# Fitting an antibody to a DNA ligase surface

The surface this antibody Fv covers, on DNA ligase from Daejeonella sp. (possibly a single domain), combines helices bearing charged and hydrophobic side chains with neighboring loops, one rich in threonine.

Target sequence: MEGKTFLFTGTLTLFTRDEAEEIVEKNGGRNISGVSKNLNYLVVGEKAGSKLKKAKEIGTITIINEEEFMKLVN

Starting antibody: VH: QVQLVQSGAEVVKPGASVKVSCKASGYAFEYFRLHWVRQAPGQGLEWIGSIFPLSGKANYAQKFQGRATLTVDTSISTAYMELSRLRSDDTAVYYCTRPGLTRGSPMRVWGKGTTVTVSS VL: DIVMTQTPLSLSVTPGQPASISCKSSQSLLENDADLFFSWYLQKPGQSPQSLIYKVSNRASGVPDRFSGSGSGTDFTLKISRVEAEDVGVYYCGQSTPLSATFGSGTKVEIK

The two are predicted to dock like this:
């Protein structure tokens, strides 16, 4: 995760939002507040909406689910 | 393989405390919330509390607030549940459990349980 | 404080016949996407509980398709289309948020 930017959207089922963000920080990543070209990973929980659509439109963002996110730390 | 290995059976007297351990292996211990659930003989499942090892923060069922204490030692991938001021109705099998990697698959990995008998 | 109430408390089923178990929550699980955390568990005799169904209707890995879950709001149902001998045990509904959990009272299923 070192030097990568993350944003969580939708309903997380494995962790609270704070816990997910703490995992990012512990692993050298950075949490950011919006979908932009500065975002490396959008982590999508359940029932995600407009942020997912915006990330797809930008086209440079790697879109992953919670299971894929956990594989980055395992 | 993900495993949760619990400490052995305990027989304790009323008024005492017991501390049950749960050693995890096969996964990154600090990133998965661990839950404690008990089952009295012939009874249903009862949630005691949970702990997020990375932060060390615990949450408790109201019934156990003030009597149960959840802790972790991340250096040995081990969680602990301590229950104080024991009564005969605390006699139960105590389980540790964690969620699975599949989304929305809570409490997928279970320890085999630790029998705690409170006997005068 | 969500209370889960299961009916029936016990169920005796002829092999090959269907079974149905109801779980009612004291609060609607439509709020805050709480139904994402609704699950069913089976505890076979002498074993730790095992996950059957998560997110109301999704079967856990290795669970046969004769098990199905449904429901919304306060009312949830587990159905077994054809009960087999290996299905004997106690079934629990539960809600397991990331932080906490609660379980129903349990339904014992046995073969007659």
């Amino acid at each position: 995760m070192e030097g990568k930017t993350f944003l969580f959207t939708g309903t997380l089922t494995l962790f609270t939002r704070d816990e997910a963000e703490e995992i990012v920080e512990k692993n050298g990543g950075r949490n950011i507040s919006g979908v932009s070209k500065n975002l490396n990973y959008l982590v999508v929980g359940e029932k995600a909406g407009s942020k997912l659509k915006k990330a797809k439109e930008i086209g440079t963002i790697t879109i992953i689910n919670e299971e894929e996110f956990m594989k980055l730390v395992n | 393989q993900v495993q949760l290995v619990q400490s052995g059976a305990e027989v304790v007297k009323p008024g005492a405390s017991v501390k049950v351990s749960c050693k995890a292996s096969g996964y990154a211990f600090e990133y998965f919330r661990l839950h404690w659930v008990r089952q009295a003989p012939g009874q249903g499942l009862e949630w005691i509390g949970s702990i997020f090892p990375l932060s060390g923060k615990a949450n408790y069922a109201q019934k156990f607030q003030g009597r149960a204490t959840l802790t972790v030692d991340t250096s040995i991938s081990t969680a602990y549940m301590e229950l104080s001021r024991l009564r005969s109705d605390d006699t139960a099998v105590y389980y540790c459990t964690r969620p699975g990697l599949t989304r929305g698959s809570p409490m997928r990995v279970w320890g085999k349980g630790t029998t705690v008998t409170v006997s005068s | 404080d969500i209370v889960m109430t299961q009916t029936p408390l016990s169920l005796s089923v002829t092999p090959g016949q269907p079974a149905s178990i109801s779980c009612k929550s004291s609060q609607s699980l439509l709020e805050n996407d709480a139904d994402l955390f609704f699950s069913w568990y089976l505890q076979k005799p002498g074993q730790s509980p095992q996950s059957l169904i998560y997110k109301v209707s999704n079967r856990a890995s290795g669970v046969p398709d004769r098990f199905s879950g449904s429901g919304s709001g306060t009312d949830f149902t587990l159905k077994i289309s054809r009960v087999e001998a290996e299905d004997v045990g106690v079934y629990y509904c539960g809600q397991s948020t990331p932080l906490s959990a609660t379980f129903g009272s349990g339904t014992k299923v046995e073969i007659k």

HC and LC mark the antibody's heavy- and light-chain residues, while unmarked residues are the target's. Numbering is sequential along each chain. Every gain, loss or tie below, like every structure, is computed rather than measured. Each trial edits the working design, the best so far.

## Trial 1

Problem: LC L36 rests on T11, E46 and K47, and LC F37 on T13. What does LC L36→K + LC F37→T do?

Solution: Predicted affinity falls, and the variant cannot be placed reliably. These loops may need hydrophobic cover.

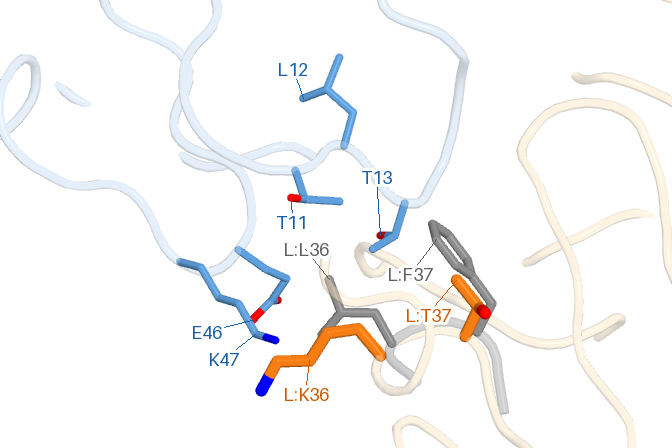
LC L36→K + LC F37→T laid onto the earlier pose near T11, T13 and E46, with old side chains gray, new ones orange and target residues blue. Only one of the repeated predictions is pictured each time, with dashes for its possible hydrogen bonds; only those that persist from model to model count as bonds in the text.

## Trial 2

Problem: LC D33 hydrogen-bonds to T11 and forms a salt bridge with K47. How does LC D33→N fare?

Solution: It is predicted to be tolerated, but is not kept. Asparagine hydrogen-bonds to both partners, so the charge seems dispensable.

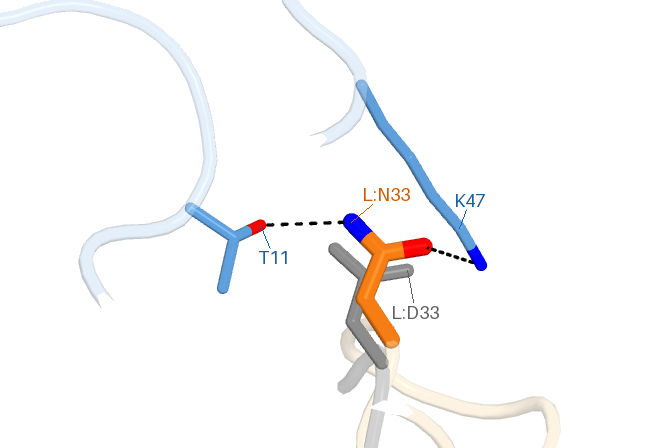
LC D33→N beside T11 and K47.

## Trial 3

Problem: HC L54 lies against E22, I23 and K26, and LC P98 against F15. What follows from HC L54→S + LC P98→T?

Solution: The pair is expected to hurt. Serine hydrogen-bonds to K26 and threonine to the L12 backbone, but these bonds may not repay the lost leucine packing.

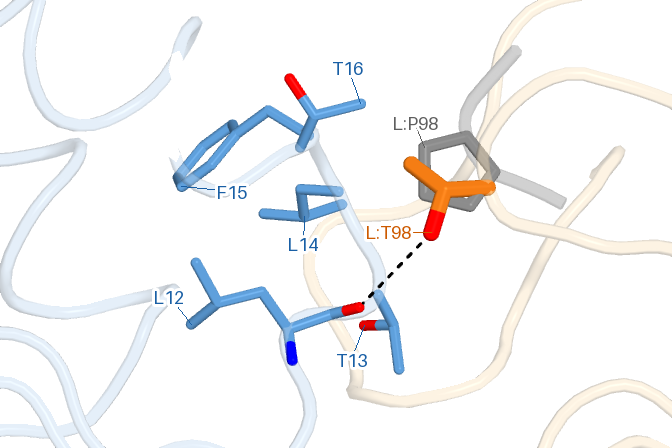
LC P98→T beside L12 and F15.

## Trial 4

Problem: HC Y31 contacts I23, N27 and V73, HC F52 covers E19 and I23, HC L101 grazes L14, E67 and N74, and LC F37 meets T13. What about HC Y31→F + HC F52→Y + HC L101→A + LC F37→I?

Solution: This is a far poorer predicted binder. No dependable pose emerges, and no single edit can be blamed.

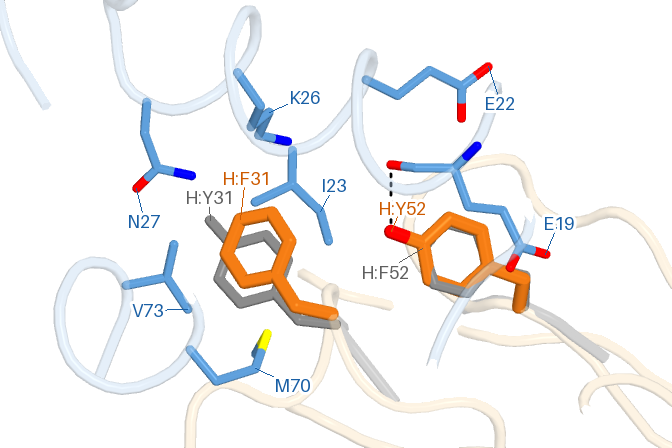
HC Y31→F + HC F52→Y near E19, I23, N27 and V73.

## Trial 5

Problem: HC Y31 sits on I23 and V73 and hydrogen-bonds to N27. What does HC Y31→N do?

Solution: Predicted affinity rises, making this the working design. Asparagine keeps the packing and hydrogen-bonds to the V73 backbone, while HC F32 gains F15, V73 and N74. The smaller residue may let its aromatic neighbor settle closer.

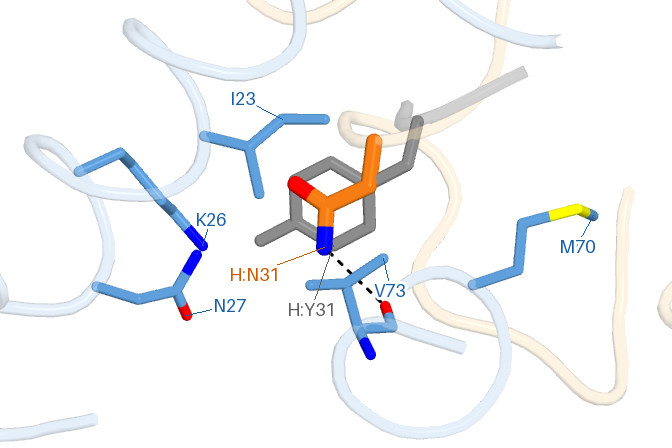
HC Y31→N among I23, N27 and V73.

## Trial 6

Problem: HC F32 nestles among F15, M70, V73 and N74. HC A28 grazes V73 and N74, while HC T102 and HC R103 brush E67. How does HC A28→N + HC F32→M + HC T102→Q + HC R103→Y fare?

Solution: It is inferior by the score. HC N28 bonds to the V73 backbone and HC Y103 reaches E46, but methionine retains only M70. Losing the ring plausibly outweighs the additions.

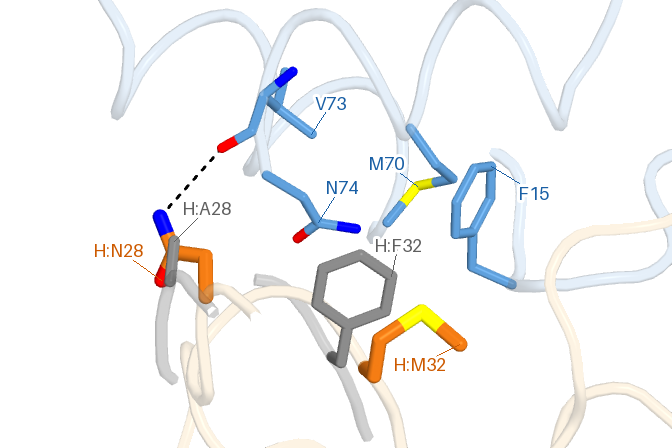
HC F32→M + HC A28→N near F15, M70, V73 and N74.

## Trial 7

Problem: HC L54 covers E22, I23 and K26, HC S55 skims E22, LC F37 meets T13, and LC L99 meets T16. What comes of HC L54→M + HC S55→D + LC F37→Y + LC L99→F?

Solution: The set is predicted to be very damaging, and its placement is uncertain. Repulsion between aspartate and E22 is one untested explanation.

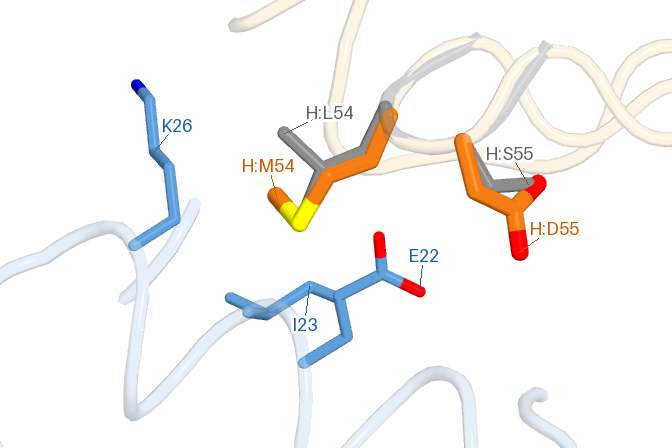
HC L54→M + HC S55→D laid onto the earlier pose by E22, I23 and K26.

## Trial 8

Problem: HC F32 contacts F15, M70, V73 and N74, and LC P98 lines T13, L14 and F15. What does HC F32→Y + LC P98→G do?

Solution: Predicted affinity falls sharply, with no trustworthy pose. The hydroxyl may suit that hydrophobic patch poorly, or glycine may loosen the antibody's loop.

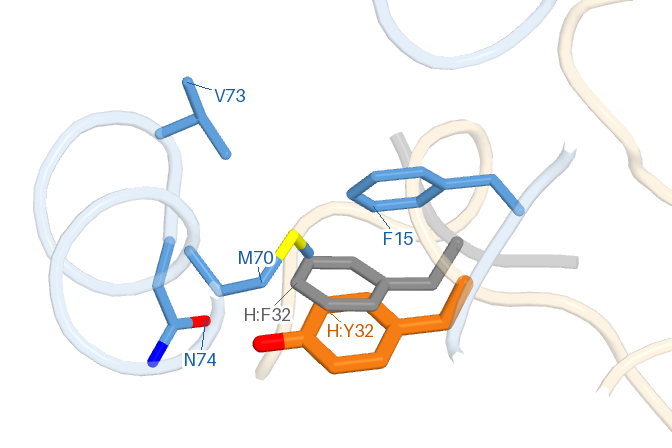
HC F32→Y near F15, M70, V73 and N74.

## Trial 9

Problem: HC L54 spans E22, I23 and K26 on a helix. How does HC L54→Y compare?

Solution: It is expected to hurt. Tyrosine keeps E22 and K26 but loses I23, suggesting that leucine's shape fits this hydrophobic spot better.

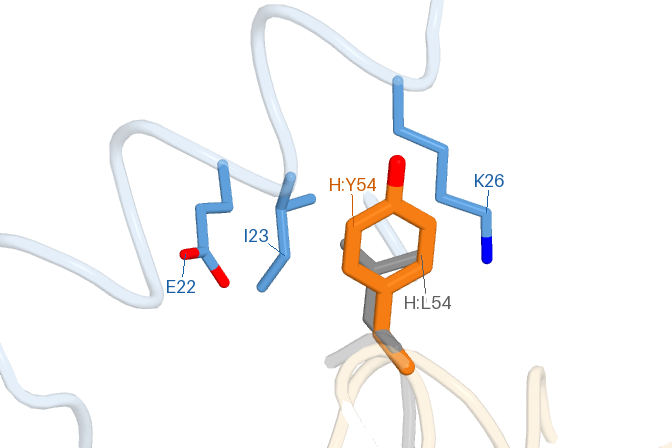
HC L54→Y against E22, I23 and K26.

## Trial 10

Problem: HC N31 bonds to the V73 backbone, and HC S105 brushes L14. What about HC N31→Y + HC S105→V?

Solution: Predicted affinity is about level, so the working design stays. Tyrosine regains N27, and HC F32 loses F15, V73 and N74. A salt bridge from LC D35 to K47 and contact between LC F37 and T11 may compensate. Valine makes no lasting contact, leaving its role unclear.

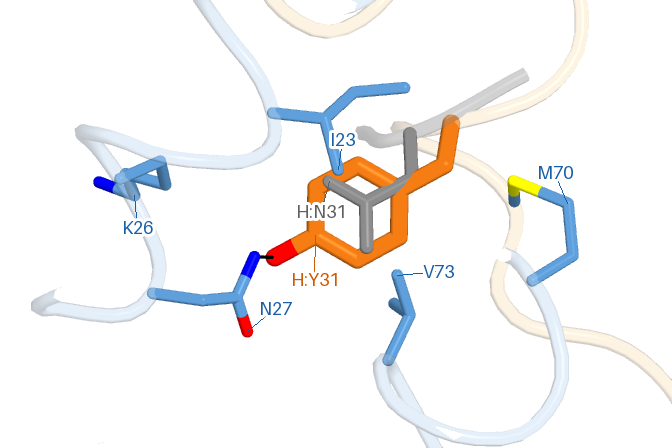
HC N31→Y among I23, N27 and V73.

## Trial 11

Problem: HC F32 occupies the patch around M70, HC G104 and HC S105 graze L14, and LC P98 lines T13 to F15. What follows from HC F32→K + HC G104→K + HC S105→K + LC P98→I?

Solution: The variant is far inferior by the score. Isoleucine still meets the target loop, but no lysine makes firm contact, and HC N31 loses V73. Trading a well-packed ring for a charge is probably costly.

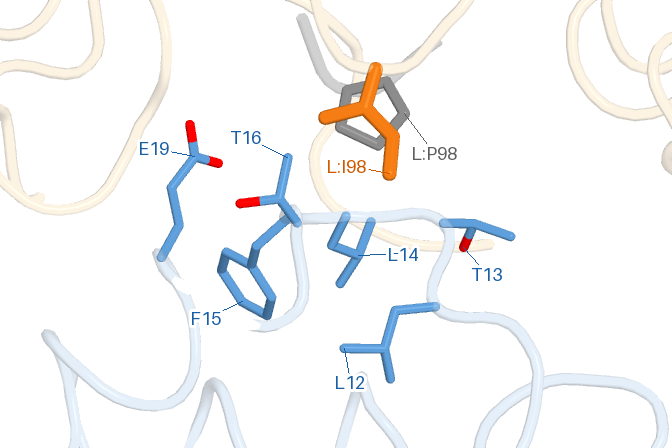
LC P98→I along T13, F15 and T16.

## Trial 12

Problem: HC S55 only skims E22. What does HC S55→P do?

Solution: It is predicted to be damaging. Proline also skims E22, but HC L54 loses E22 and I23, probably because the constrained backbone shifts it.

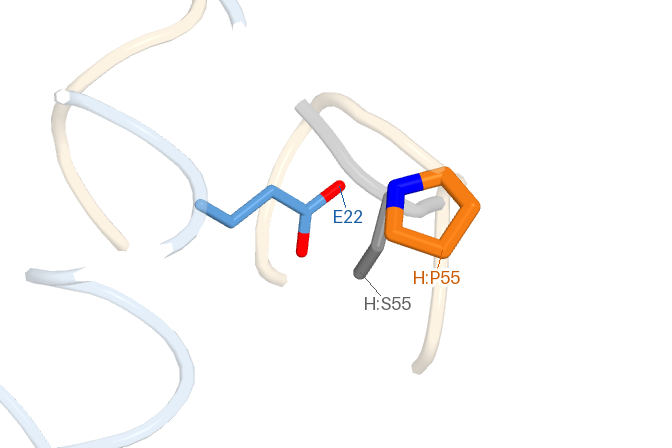
HC S55→P beside E22.

## Trial 13

Problem: HC T102 brushes E67, and LC D33 pairs with K47. How does HC T102→V + LC D33→N fare?

Solution: This better predicted binder becomes the working design. Asparagine hydrogen-bonds to T11 and K47, LC P98 gains T16, and valine still only brushes E67. LC D33→N alone was neutral earlier, so valine or the changed background may matter, though the contacts do not show how.

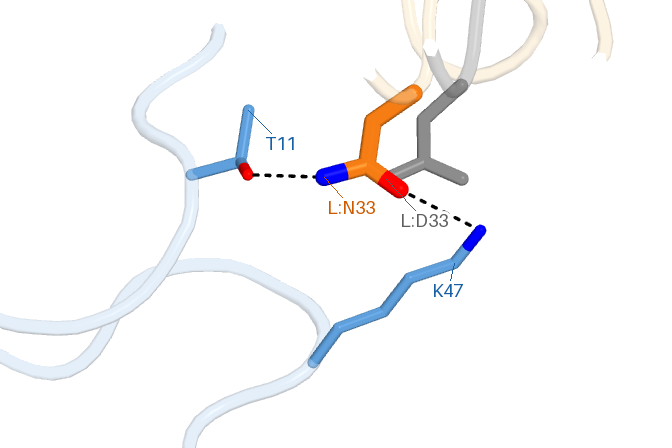
LC D33→N with T11 and K47.

## Trial 14

Problem: LC D35 grazes K47, and LC F37 rests on T13. What comes of LC D35→R + LC F37→K?

Solution: Predicted affinity falls. Arginine reaches T11 and lysine keeps T13, but LC N33 loses its hydrogen bonds and LC L36 leaves T11. Extra positive charge near K47 may unsettle the fit.

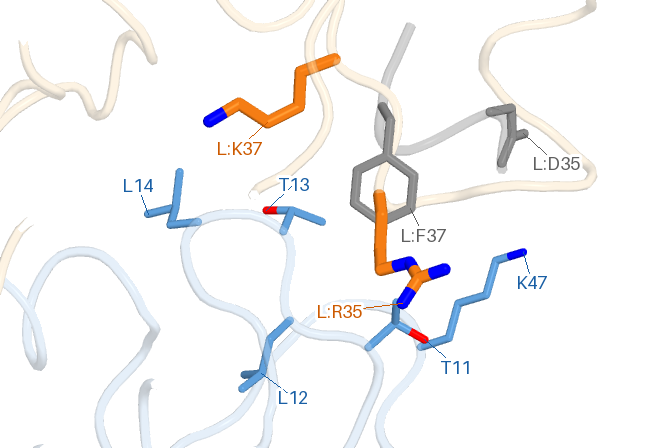
LC D35→R + LC F37→K near T11, T13 and K47.

## Trial 15

Problem: LC L36 covers T11, T13 and E46, and LC F37 also meets T13. What about LC L36→F + LC F37→Y?

Solution: The pair is expected to hurt. Tyrosine holds T13, but LC F36 finds no stable contact and LC N33 loses its hydrogen bonds. A ring may not fit where leucine does.

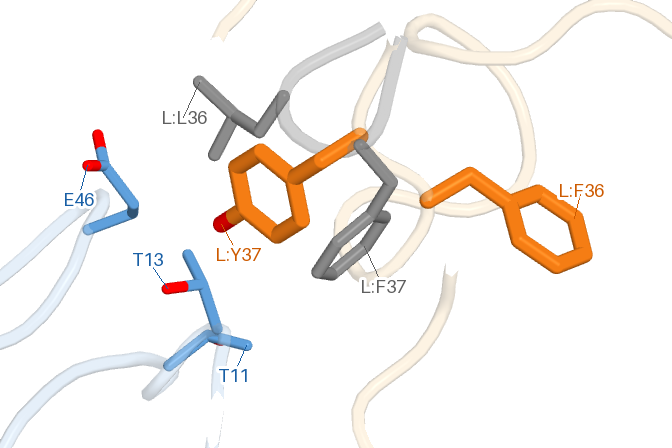
LC L36→F + LC F37→Y by T11, T13 and E46, with the old binder laid onto the new pose.

## Trial 16

Problem: HC L101 touches M70 and N74, HC R103 makes a backbone hydrogen bond with E67, LC D35 grazes K47, and LC S96 has no regular partner. What does HC L101→M + HC R103→P + LC D35→L + LC S96→A do?

Solution: The set is predicted to be advantageous and is carried forward. Methionine adds K71, and proline lies on E66 and E67. HC P99 and HC P106 gain L14, and HC G104 makes a backbone bond with T13. Neither new LC residue holds a target contact, so a better-seated HC loop is the likely cause, although no edit is isolated.

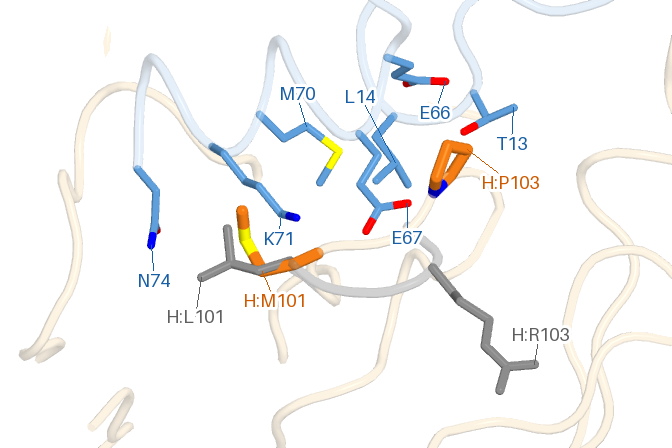
HC L101→M + HC R103→P near E66, E67, M70 and K71.

## Trial 17

Problem: HC F32 sits among F15, M70, V73 and N74, and HC G100 skims L14 and M70. How does HC F32→Q + HC G100→L fare?

Solution: It is a poorer predicted binder. Glutamine retains only F15, leucine finds no lasting partner, and HC P99 loses L14. A flexible polar chain probably cannot replace the ring, and leucine may also disturb its own loop.

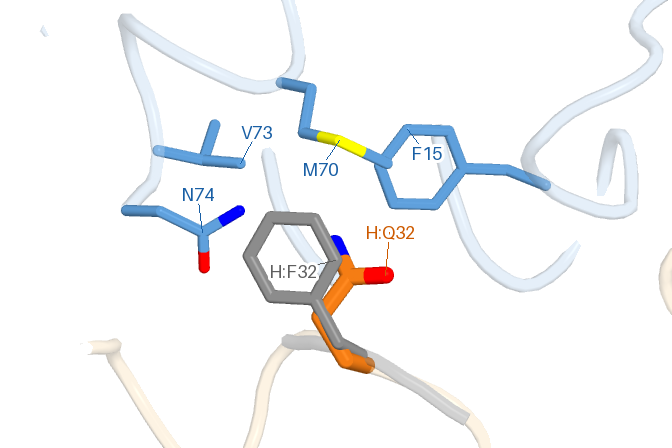
HC F32→Q near F15, M70, V73 and N74.

## What this target wants

The best design comes from trial 16 and is a far better predicted binder than the start. It carries HC Y31→N + HC L101→M + HC T102→V + HC R103→P + LC D33→N + LC D35→L + LC S96→A.

Final antibody: VH: QVQLVQSGAEVVKPGASVKVSCKASGYAFENFRLHWVRQAPGQGLEWIGSIFPLSGKANYAQKFQGRATLTVDTSISTAYMELSRLRSDDTAVYYCTRPGMVPGSPMRVWGKGTTVTVSS VL: DIVMTQTPLSLSVTPGQPASISCKSSQSLLENNALLFFSWYLQKPGQSPQSLIYKVSNRASGVPDRFSGSGSGTDFTLKISRVEAEDVGVYYCGQATPLSATFGSGTKVEIK

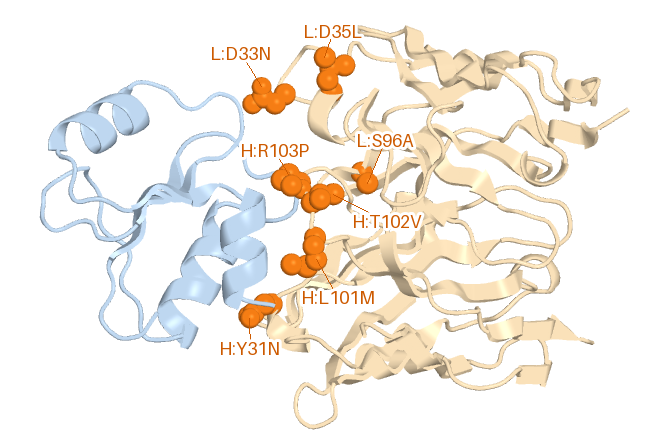
The final complex, with the target pale blue, the binder pale orange and side chains that differ from the start as orange spheres.

The predictions favor closely fitted hydrophobic side chains: HC F32 among F15, M70 and V73, HC L54 over I23, and LC L36, LC F37 and LC P98 along the threonine-rich loop. They also favor, as part of a group, flexible HC M101 and compact HC P103 against the helix bearing E66 to K71.

Small amides suit the polar sites, with HC N31 at the V73 backbone and LC N33 at T11 and K47. Salt bridges from HC R33 to E19 and LC K55 to E46 complete the modelled interface, though no trial tests them.

The predictions disfavor tyrosine at HC 54 and proline at HC 55. Less certainly, since those edits come in groups, they discourage replacing HC F32, LC L36, LC F37 or LC P98, or adding positive charge near K47.